The starting design is a 69-residue minibinder of three helices, set against a methyltransferase family protein on a surface made of strands and their neighbouring loops.

Target sequence: MERVLDACCGSRMFWFDKQHEDAIYMDKRELSDTLCDGRTLEVKPDIIADFRNMPFEDDSFYMVVFDPPYLLKAGDESWLAKKYGKLDQDNWQDDISKGFNECMRVLKTNGTLIFKWNEEQIKLGQVLKAIDAKPLIGNKRSKTHWLVFMK

Starting binder sequence: GELTEEEKKKKREEAKRLFKLLAKLYKNDPEMRESVIRLMARILANIFDPDGLEGQVEKRMKELIEENR

In silico complex, binder last:
């Protein structure tokens, strides 16, 4: 049984081993495309699902990685939007909050949520207000935050 | 921005505290498997080890979990 969830796996760029036996890879998208720089973009999740309503039982995973879309402003056909997805301008606070709550629901007690957020367009403070939770620890490289929460 | 040496030290200390907490939590968990421990350690090391010390962090986390079982 897989004990780690990647809830918005995308092309699995984060993963050294893109088919780890203890991980399940989820995304609401499935696509194959060629980016403007010539690279092939593949989003082929194990499970196609919306992070706002995950098809898993409560208390299932030791760790969840949550790297949701962080872009509001990008053309739908732009390489950024294809690669990372886009947020809904009108609903992103609710969408991210629901996603966070689903991550916490499917985590085991004392499970670890890894939340990645790039604050180029939406500052971290706005995200933390929307999810109404405080991270245990975090790290920042450039505009990308990696935050750790525990259930 | 690049992290200063002081900021790097603080992040490593924070990561060590997290690893100790996780080791304590999992030492008596019969469902926890070594492969899951290694995966979680690699993920945390990638996040908190900006200087490429990933193997050392992963090894230390594994050692702490084994010592506490």
């Amino acid at each position: 049984m897989e004990r780690v969830l990647d809830a918005c796996c995308g092309s699995r760029m984060f993963w050294f081993d893109k088919q780890h036996e203890d991980a399940i890879y989820m995304d609401k998208r499935e696509l194959s495309d060629t980016l403007c720089d010539g690279r092939t973009l593949e989003v082929k999740p194990d499970i196609i699902a919306d992070f706002r309503n995950m098809p898993f039982e409560d208390d299932s995973f030791y760790m969840v990685v949550f790297d949701p879309p962080y872009l509001l402003k990008a053309g739908d056909e732009s390489w950024l939007a294809k690669k990372y997805g886009k947020l809904d301008q009108d609903n992103w606070q609710d969408d991210i909050s629901k996603g966070f709550n689903e991550c916490m629901r499917v985590l085991k007690t004392n499970g670890t949520l890894i939340f990645k957020w790039n604050e180029e367009q939406i500052k971290l403070g706005q995200v933390l207000k929307a999810i109404d939770a405080k991270p245990l620890i975090g790290n920042k490289r450039s505009k990308t935050h990696w935050l750790v929460f525990m259930k | 921005g690049e992290l200063t040496e002081e900021e790097k030290k603080k992040k490593r200390e924070e990561a060590k505290r997290l690893f100790k907490l996780l080791a304590k939590l999992y030492k008596n968990d019969p469902e926890m498997r070594e492969s899951v421990i290694r995966l979680m350690a690699r993920i945390l090391a990638n996040i908190f080890d900006p200087d490429g010390l990933e193997g050392q962090v992963e090894k230390r986390m594994k050692e702490l979990i084994e010592e506490n079982r």

The binder's second helix lays Leu39, Met40, Ile43 and Ile47 along a largely nonpolar stretch of the target that includes Val4, Phe14, Trp15, Met63, Ile114 and Trp146. The first helix and the loop after it meet the target's Tyr62, while the binder's Arg33 and Ser35 make polar contacts with target Asp22. All structures and outcomes here are computed predictions, not laboratory measurements. Each step alters the best design so far, called the parent, and is judged against it.

The first step puts phenylalanine in place of Leu39, which rests against the target's Val4, Trp15, His20 and Asp22. The variant's predicted affinity falls far behind the parent's, and it has no reliable placement on the target. Phenylalanine is also nonpolar, so the likely difficulty is shape: a broad, rigid ring may not fit where a branched leucine does.

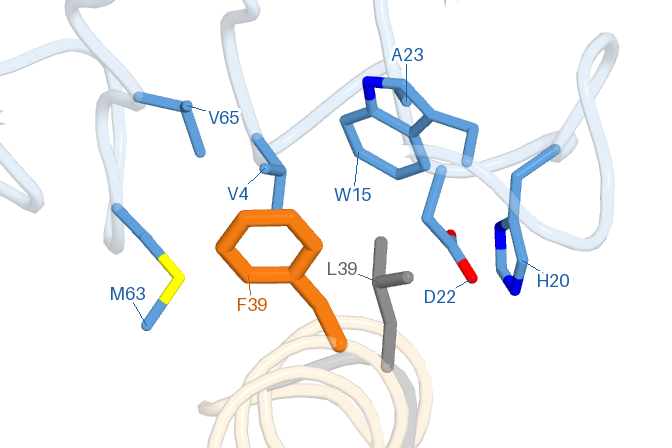
Phenylalanine in place of Leu39 near target Val4, Trp15, His20 and Asp22, with the old side chain gray, the new one orange and target residues blue. The close-ups each come from a single predicted structure, whose polar contacts are dashed; the text follows the consensus of the predictions, so the two can differ.

The next step puts glutamate in place of Ala15, a first-helix residue with no persistent target contact. Binding is predicted to improve, and Glu15 is carried forward. The glutamate makes no lasting contact either, but the binder shifts. Its Leu44 now meets target Met63, and its Val57 meets target Val148. In the first helix, Leu18 leaves target Ile137, Leu21 leaves target Met150, and Lys11 loses its hydrogen bond to the backbone of target Gly138 and lies near the like-charged target Arg141. The benefit presumably comes through this reseating, though the contacts do not show why glutamate causes it.

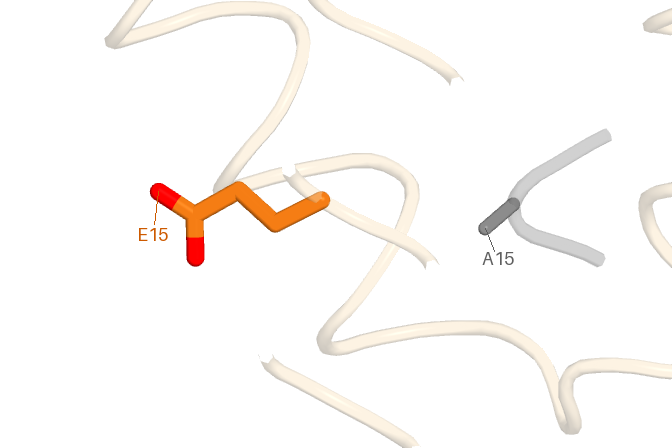
Glutamate in place of Ala15, with no target residue near enough to be drawn.

Arginine is then tried in place of Ile43, which sits among the target's Phe14, Trp15 and Met63. The modelled interface becomes far weaker, and no dependable binding arrangement emerges. A long, charged side chain is probably costly to bury here, since these nonpolar neighbours offer little to replace the water it would shed.

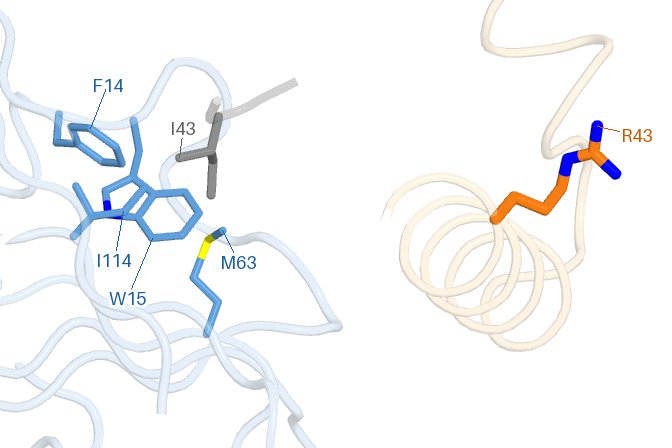
Arginine in place of Ile43, beside target Phe14, Trp15, Met63 and Ile114.

Glutamate in place of Leu39 alters the residue that, in this parent, touches the target's Val4, Trp15 and His20. The variant is predicted to rank far below the parent, and its position on the target is unresolved. A carboxylate would give up nonpolar contact and bring negative charge close to target Asp22. Together with the phenylalanine result, this suggests that the site selects for both shape and hydrophobicity.

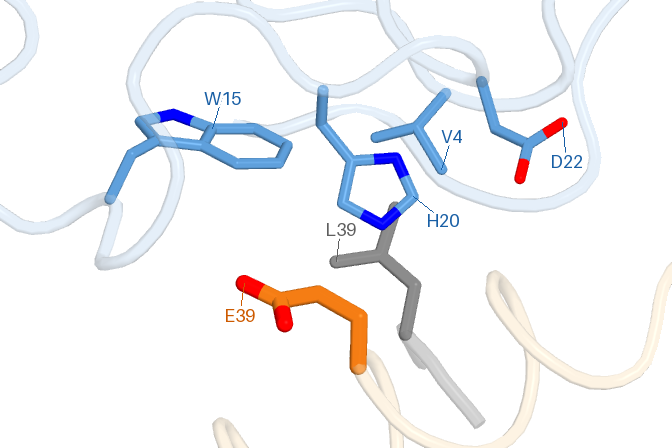
Glutamate in place of Leu39, beside target Val4, Trp15, His20 and Asp22.

The following step sets glutamine in place of Met40, which lies against the target's Tyr62 and Met63. The complex is predicted to form far less readily, with no well-defined geometry. Glutamine has about the reach of methionine but ends in a polar amide, which may be left without hydrogen-bonding partners between these side chains.

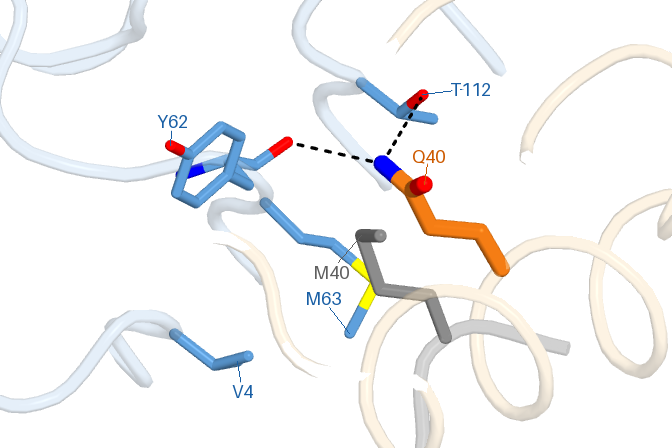
Glutamine in place of Met40, near target Val4, Tyr62, Met63 and Thr112.

In the third helix, phenylalanine is tried in place of Arg60, which leans on the target's Leu136 and Met150. Predicted affinity comes out about even, and the parent keeps its arginine. The ring only grazes Leu136; elsewhere, the binder's Leu39 regains contact with target Asp22 and its Val57 loses target Val148. Position 60 seems peripheral enough that neither the charge nor the ring matters much.

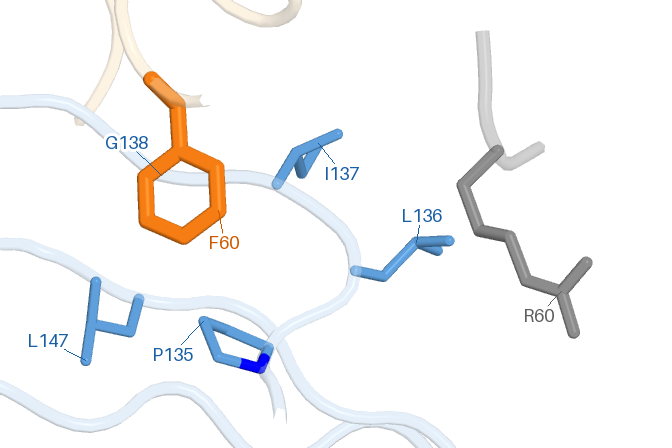
Phenylalanine in place of Arg60, near target Pro135, Leu136 and Ile137.

Serine in place of Tyr26 changes a first-helix residue that contacts the target's Tyr62 and hydrogen-bonds to the backbone of target Asn110. Predicted binding is greatly weakened, and the binder cannot be placed with assurance. Serine retains a hydroxyl, but it lacks the ring and is probably too short to make the same hydrogen bond.

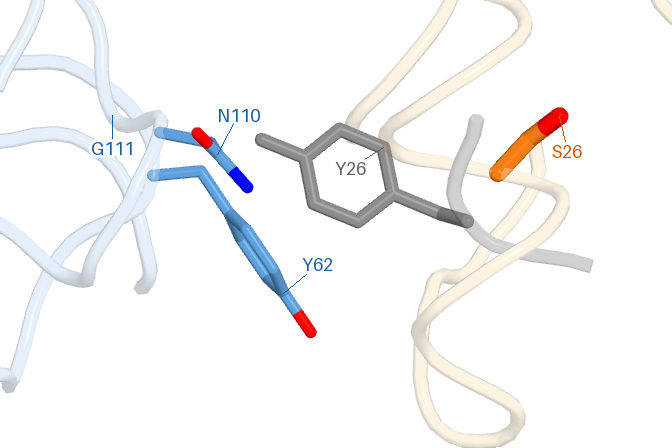
Serine in place of Tyr26, near target Tyr62, Asn110 and Gly111.

One step combines lysine in place of Arg33, which forms a salt bridge with target Asp22, and glutamine in place of Met40, the neighbour of target Tyr62 and Met63. The interface is expected to be far weaker, and no clear bound arrangement is found. Glutamine at position 40 has a similarly large effect alone, so it could account for this result. Little can be concluded about the lysine, which preserves the positive charge.

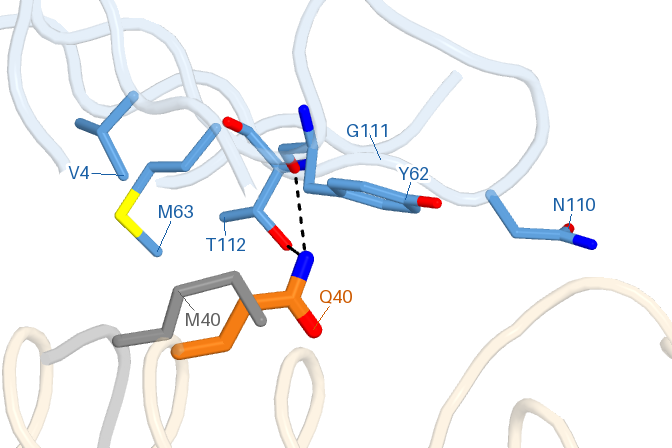
Glutamine in place of Met40, with target Tyr62, Met63 and Thr112 among the residues drawn.

Another pairs glutamine in place of Met32, a loop residue against target Tyr62, with valine in place of Ile43, which contacts target Phe14, Trp15 and Met63. This binder is predicted to rank far below the parent and has no settled position on the target. Glutamine makes a nonpolar contact more polar, and valine, one carbon smaller than isoleucine, may leave a gap. Either or both could be responsible.

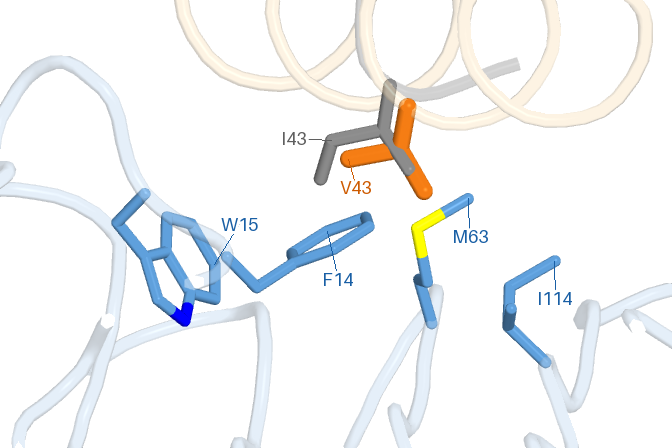
Valine in place of Ile43, beside target Phe14, Trp15, Met63 and Ile114.

Asparagine in place of Glu31 is then combined with alanine in place of Gln56. The loop glutamate forms salt bridges with the target's Arg3 and Lys108, and the third-helix glutamine touches target Ile137. The complex is predicted to form more readily, and both substitutions enter the parent. Asn31 now rests against target Glu2, and Ala56 contacts target Leu136 as well as Ile137. The binder's Arg33 gains a hydrogen bond to the backbone of Glu2, its Leu39 touches target Asp22 again, and its Val36 loses target Arg3. Exposed salt bridges often contribute little, and a small side chain may let the third helix sit closer, but neither substitution can be credited separately.

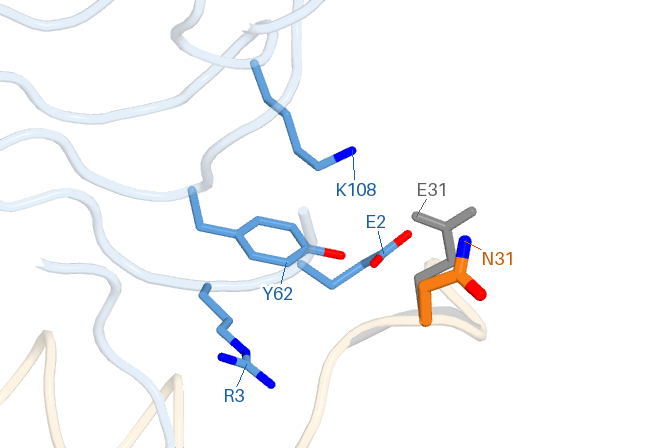
Asparagine in place of Glu31, near target Glu2, Arg3, Tyr62 and Lys108.

The next step places tyrosine in place of both Leu44 and Ile47. The leucine touches target Met63, while the isoleucine contacts target Ile114 and Trp146 and makes a backbone hydrogen bond to target Asn139. Computed affinity drops far behind the parent's, leaving the binding geometry uncertain. Large rings with polar tips may overcrowd this face of the second helix, although their individual effects are unknown.

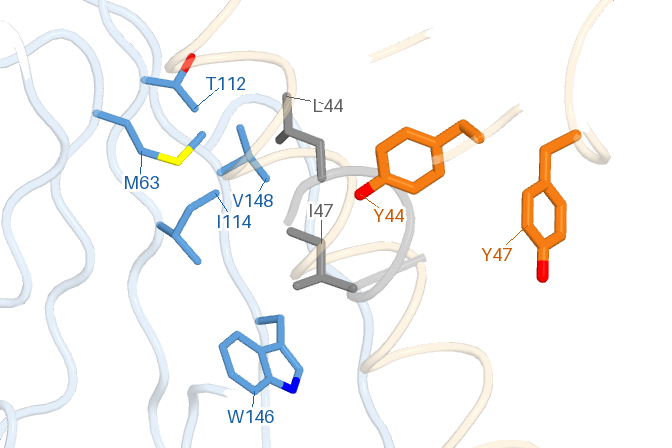
Tyrosine in place of Leu44 and Ile47, near target Met63, Ile114, Trp146 and Val148.

Isoleucine is tried in place of Gly52, which lies early in the third helix and has no regular contact with the target. Binding is predicted to weaken sharply, and no trustworthy placement results. Lost contacts cannot explain this. Glycine may permit a backbone turn, or a close approach to the target, that a bulky branched residue prevents.

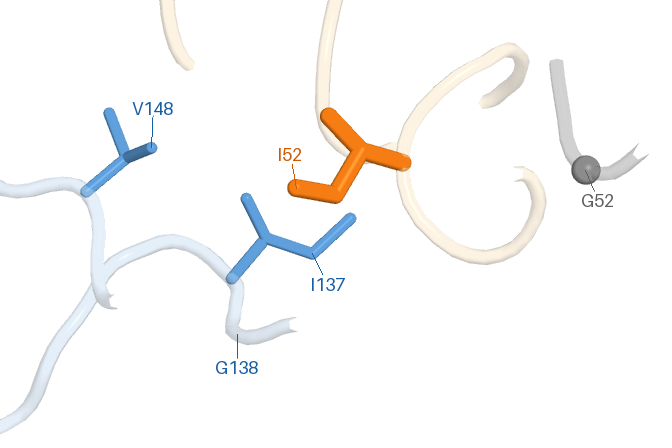
Isoleucine in place of Gly52, near target Ile137, Gly138 and Val148.

Threonine in place of Ala56 revisits the position that touches the target's Leu136 and Ile137. The modelled interface becomes stronger, and Thr56 is carried forward. Its partners stay the same, so the contacts alone do not explain the gain. Threonine may cover these nonpolar side chains more fully than alanine while remaining more compact than the original glutamine.

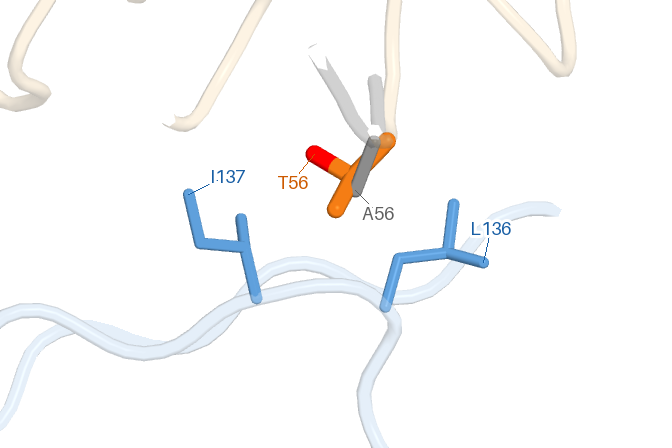
Threonine in place of Ala56, beside target Leu136 and Ile137.

Lysine in place of Leu44, which meets target Met63, is next paired with isoleucine in place of Val57, which meets target Val148. The variant is expected to rank far below the parent, with no convincing fit to the target. Charge beside Met63 is a plausible cause, but crowding by the larger isoleucine cannot be excluded.

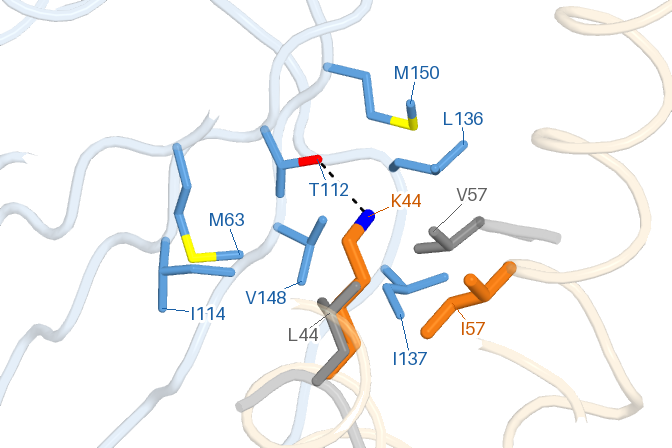
Lysine in place of Leu44 and isoleucine in place of Val57, near target Met63, Ile114, Val148 and Met150.

Proline in place of Tyr26 again changes the residue that contacts target Tyr62 and bonds to the backbone of target Asn110. The complex is predicted to form far less readily, and its arrangement is undetermined. Proline may distort the helix, but the similar result with serine points to a shared cause, the loss of tyrosine's ring and reach.

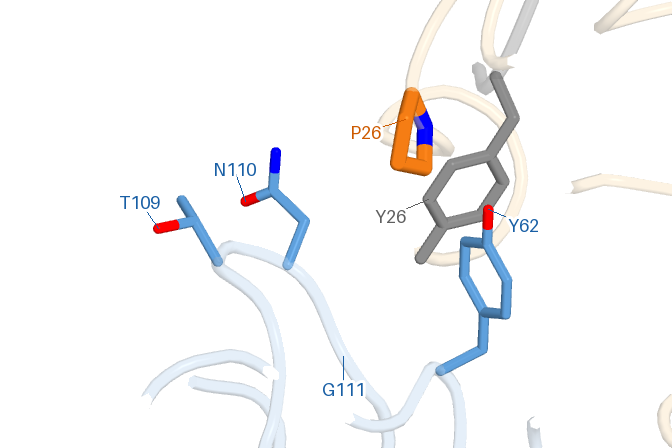
Proline in place of Tyr26, near target Tyr62, Thr109, Asn110 and Gly111.

Valine is tried in place of Met32, which touches target Tyr62 and hydrogen-bonds to it through the binder's backbone. Predicted affinity is about level with the parent's, and the methionine stays. Valine preserves both interactions, probably because a backbone bond needs no particular side chain and a smaller nonpolar group still reaches the ring.

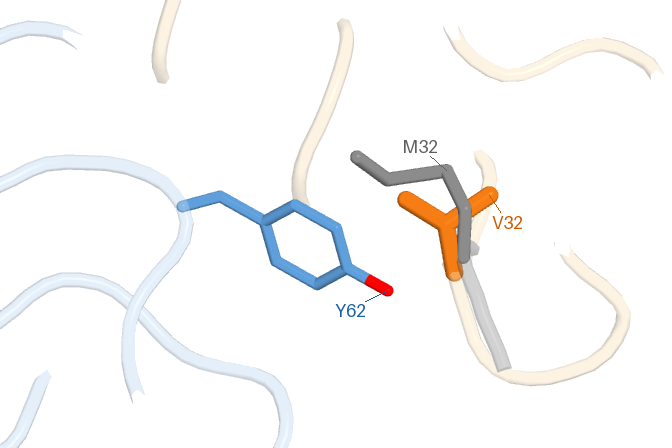
Valine in place of Met32, beside target Tyr62.

The best design overall carries glutamate in place of Ala15, asparagine in place of Glu31 and threonine in place of Gln56. It is predicted to bind far better than the starting design, and its interface is modelled with confidence.

Final binder sequence: GELTEEEKKKKREEEKRLFKLLAKLYKNDPNMRESVIRLMARILANIFDPDGLEGTVEKRMKELIEENR

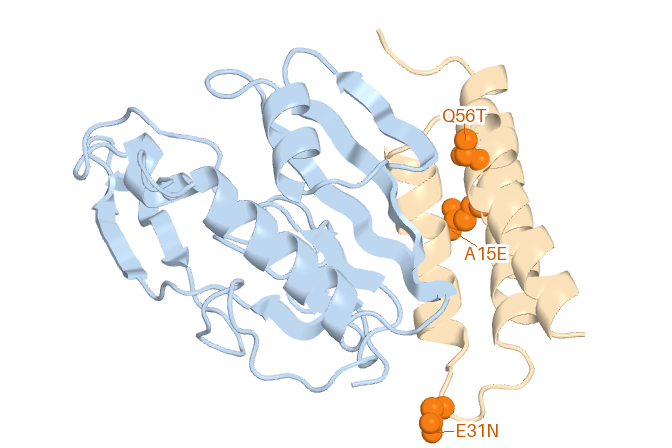
The final complex, with the target pale blue, the binder pale orange and the side chains that differ from the start as orange spheres.

Against this target, the predictions favor a closely fitted nonpolar face on the binder's second helix: leucine at 39 against target Val4 and Trp15, methionine at 40 against target Tyr62 and Met63, and isoleucine at 43 against target Phe14 and Trp15. The binder's Leu44, Ile47, Phe48 and Val57 extend this surface toward target Trp146 and Val148, though none is tested alone. The predictions also favor tyrosine at binder position 26, offering a ring to target Tyr62 and a hydrogen bond to the Asn110 backbone, and threonine at 56 beside target Leu136 and Ile137. Glycine is preferred at 52 and glutamate at 15, although neither makes a steady contact. There is more freedom at the edges, where position 32 accepts valine, position 60 accepts phenylalanine, and the salt bridges of Glu31 appear dispensable. The changes to avoid, on these predictions, are charged, polar or bulkier side chains on the second helix's nonpolar face, loss of the tyrosine at 26, and added bulk at 52.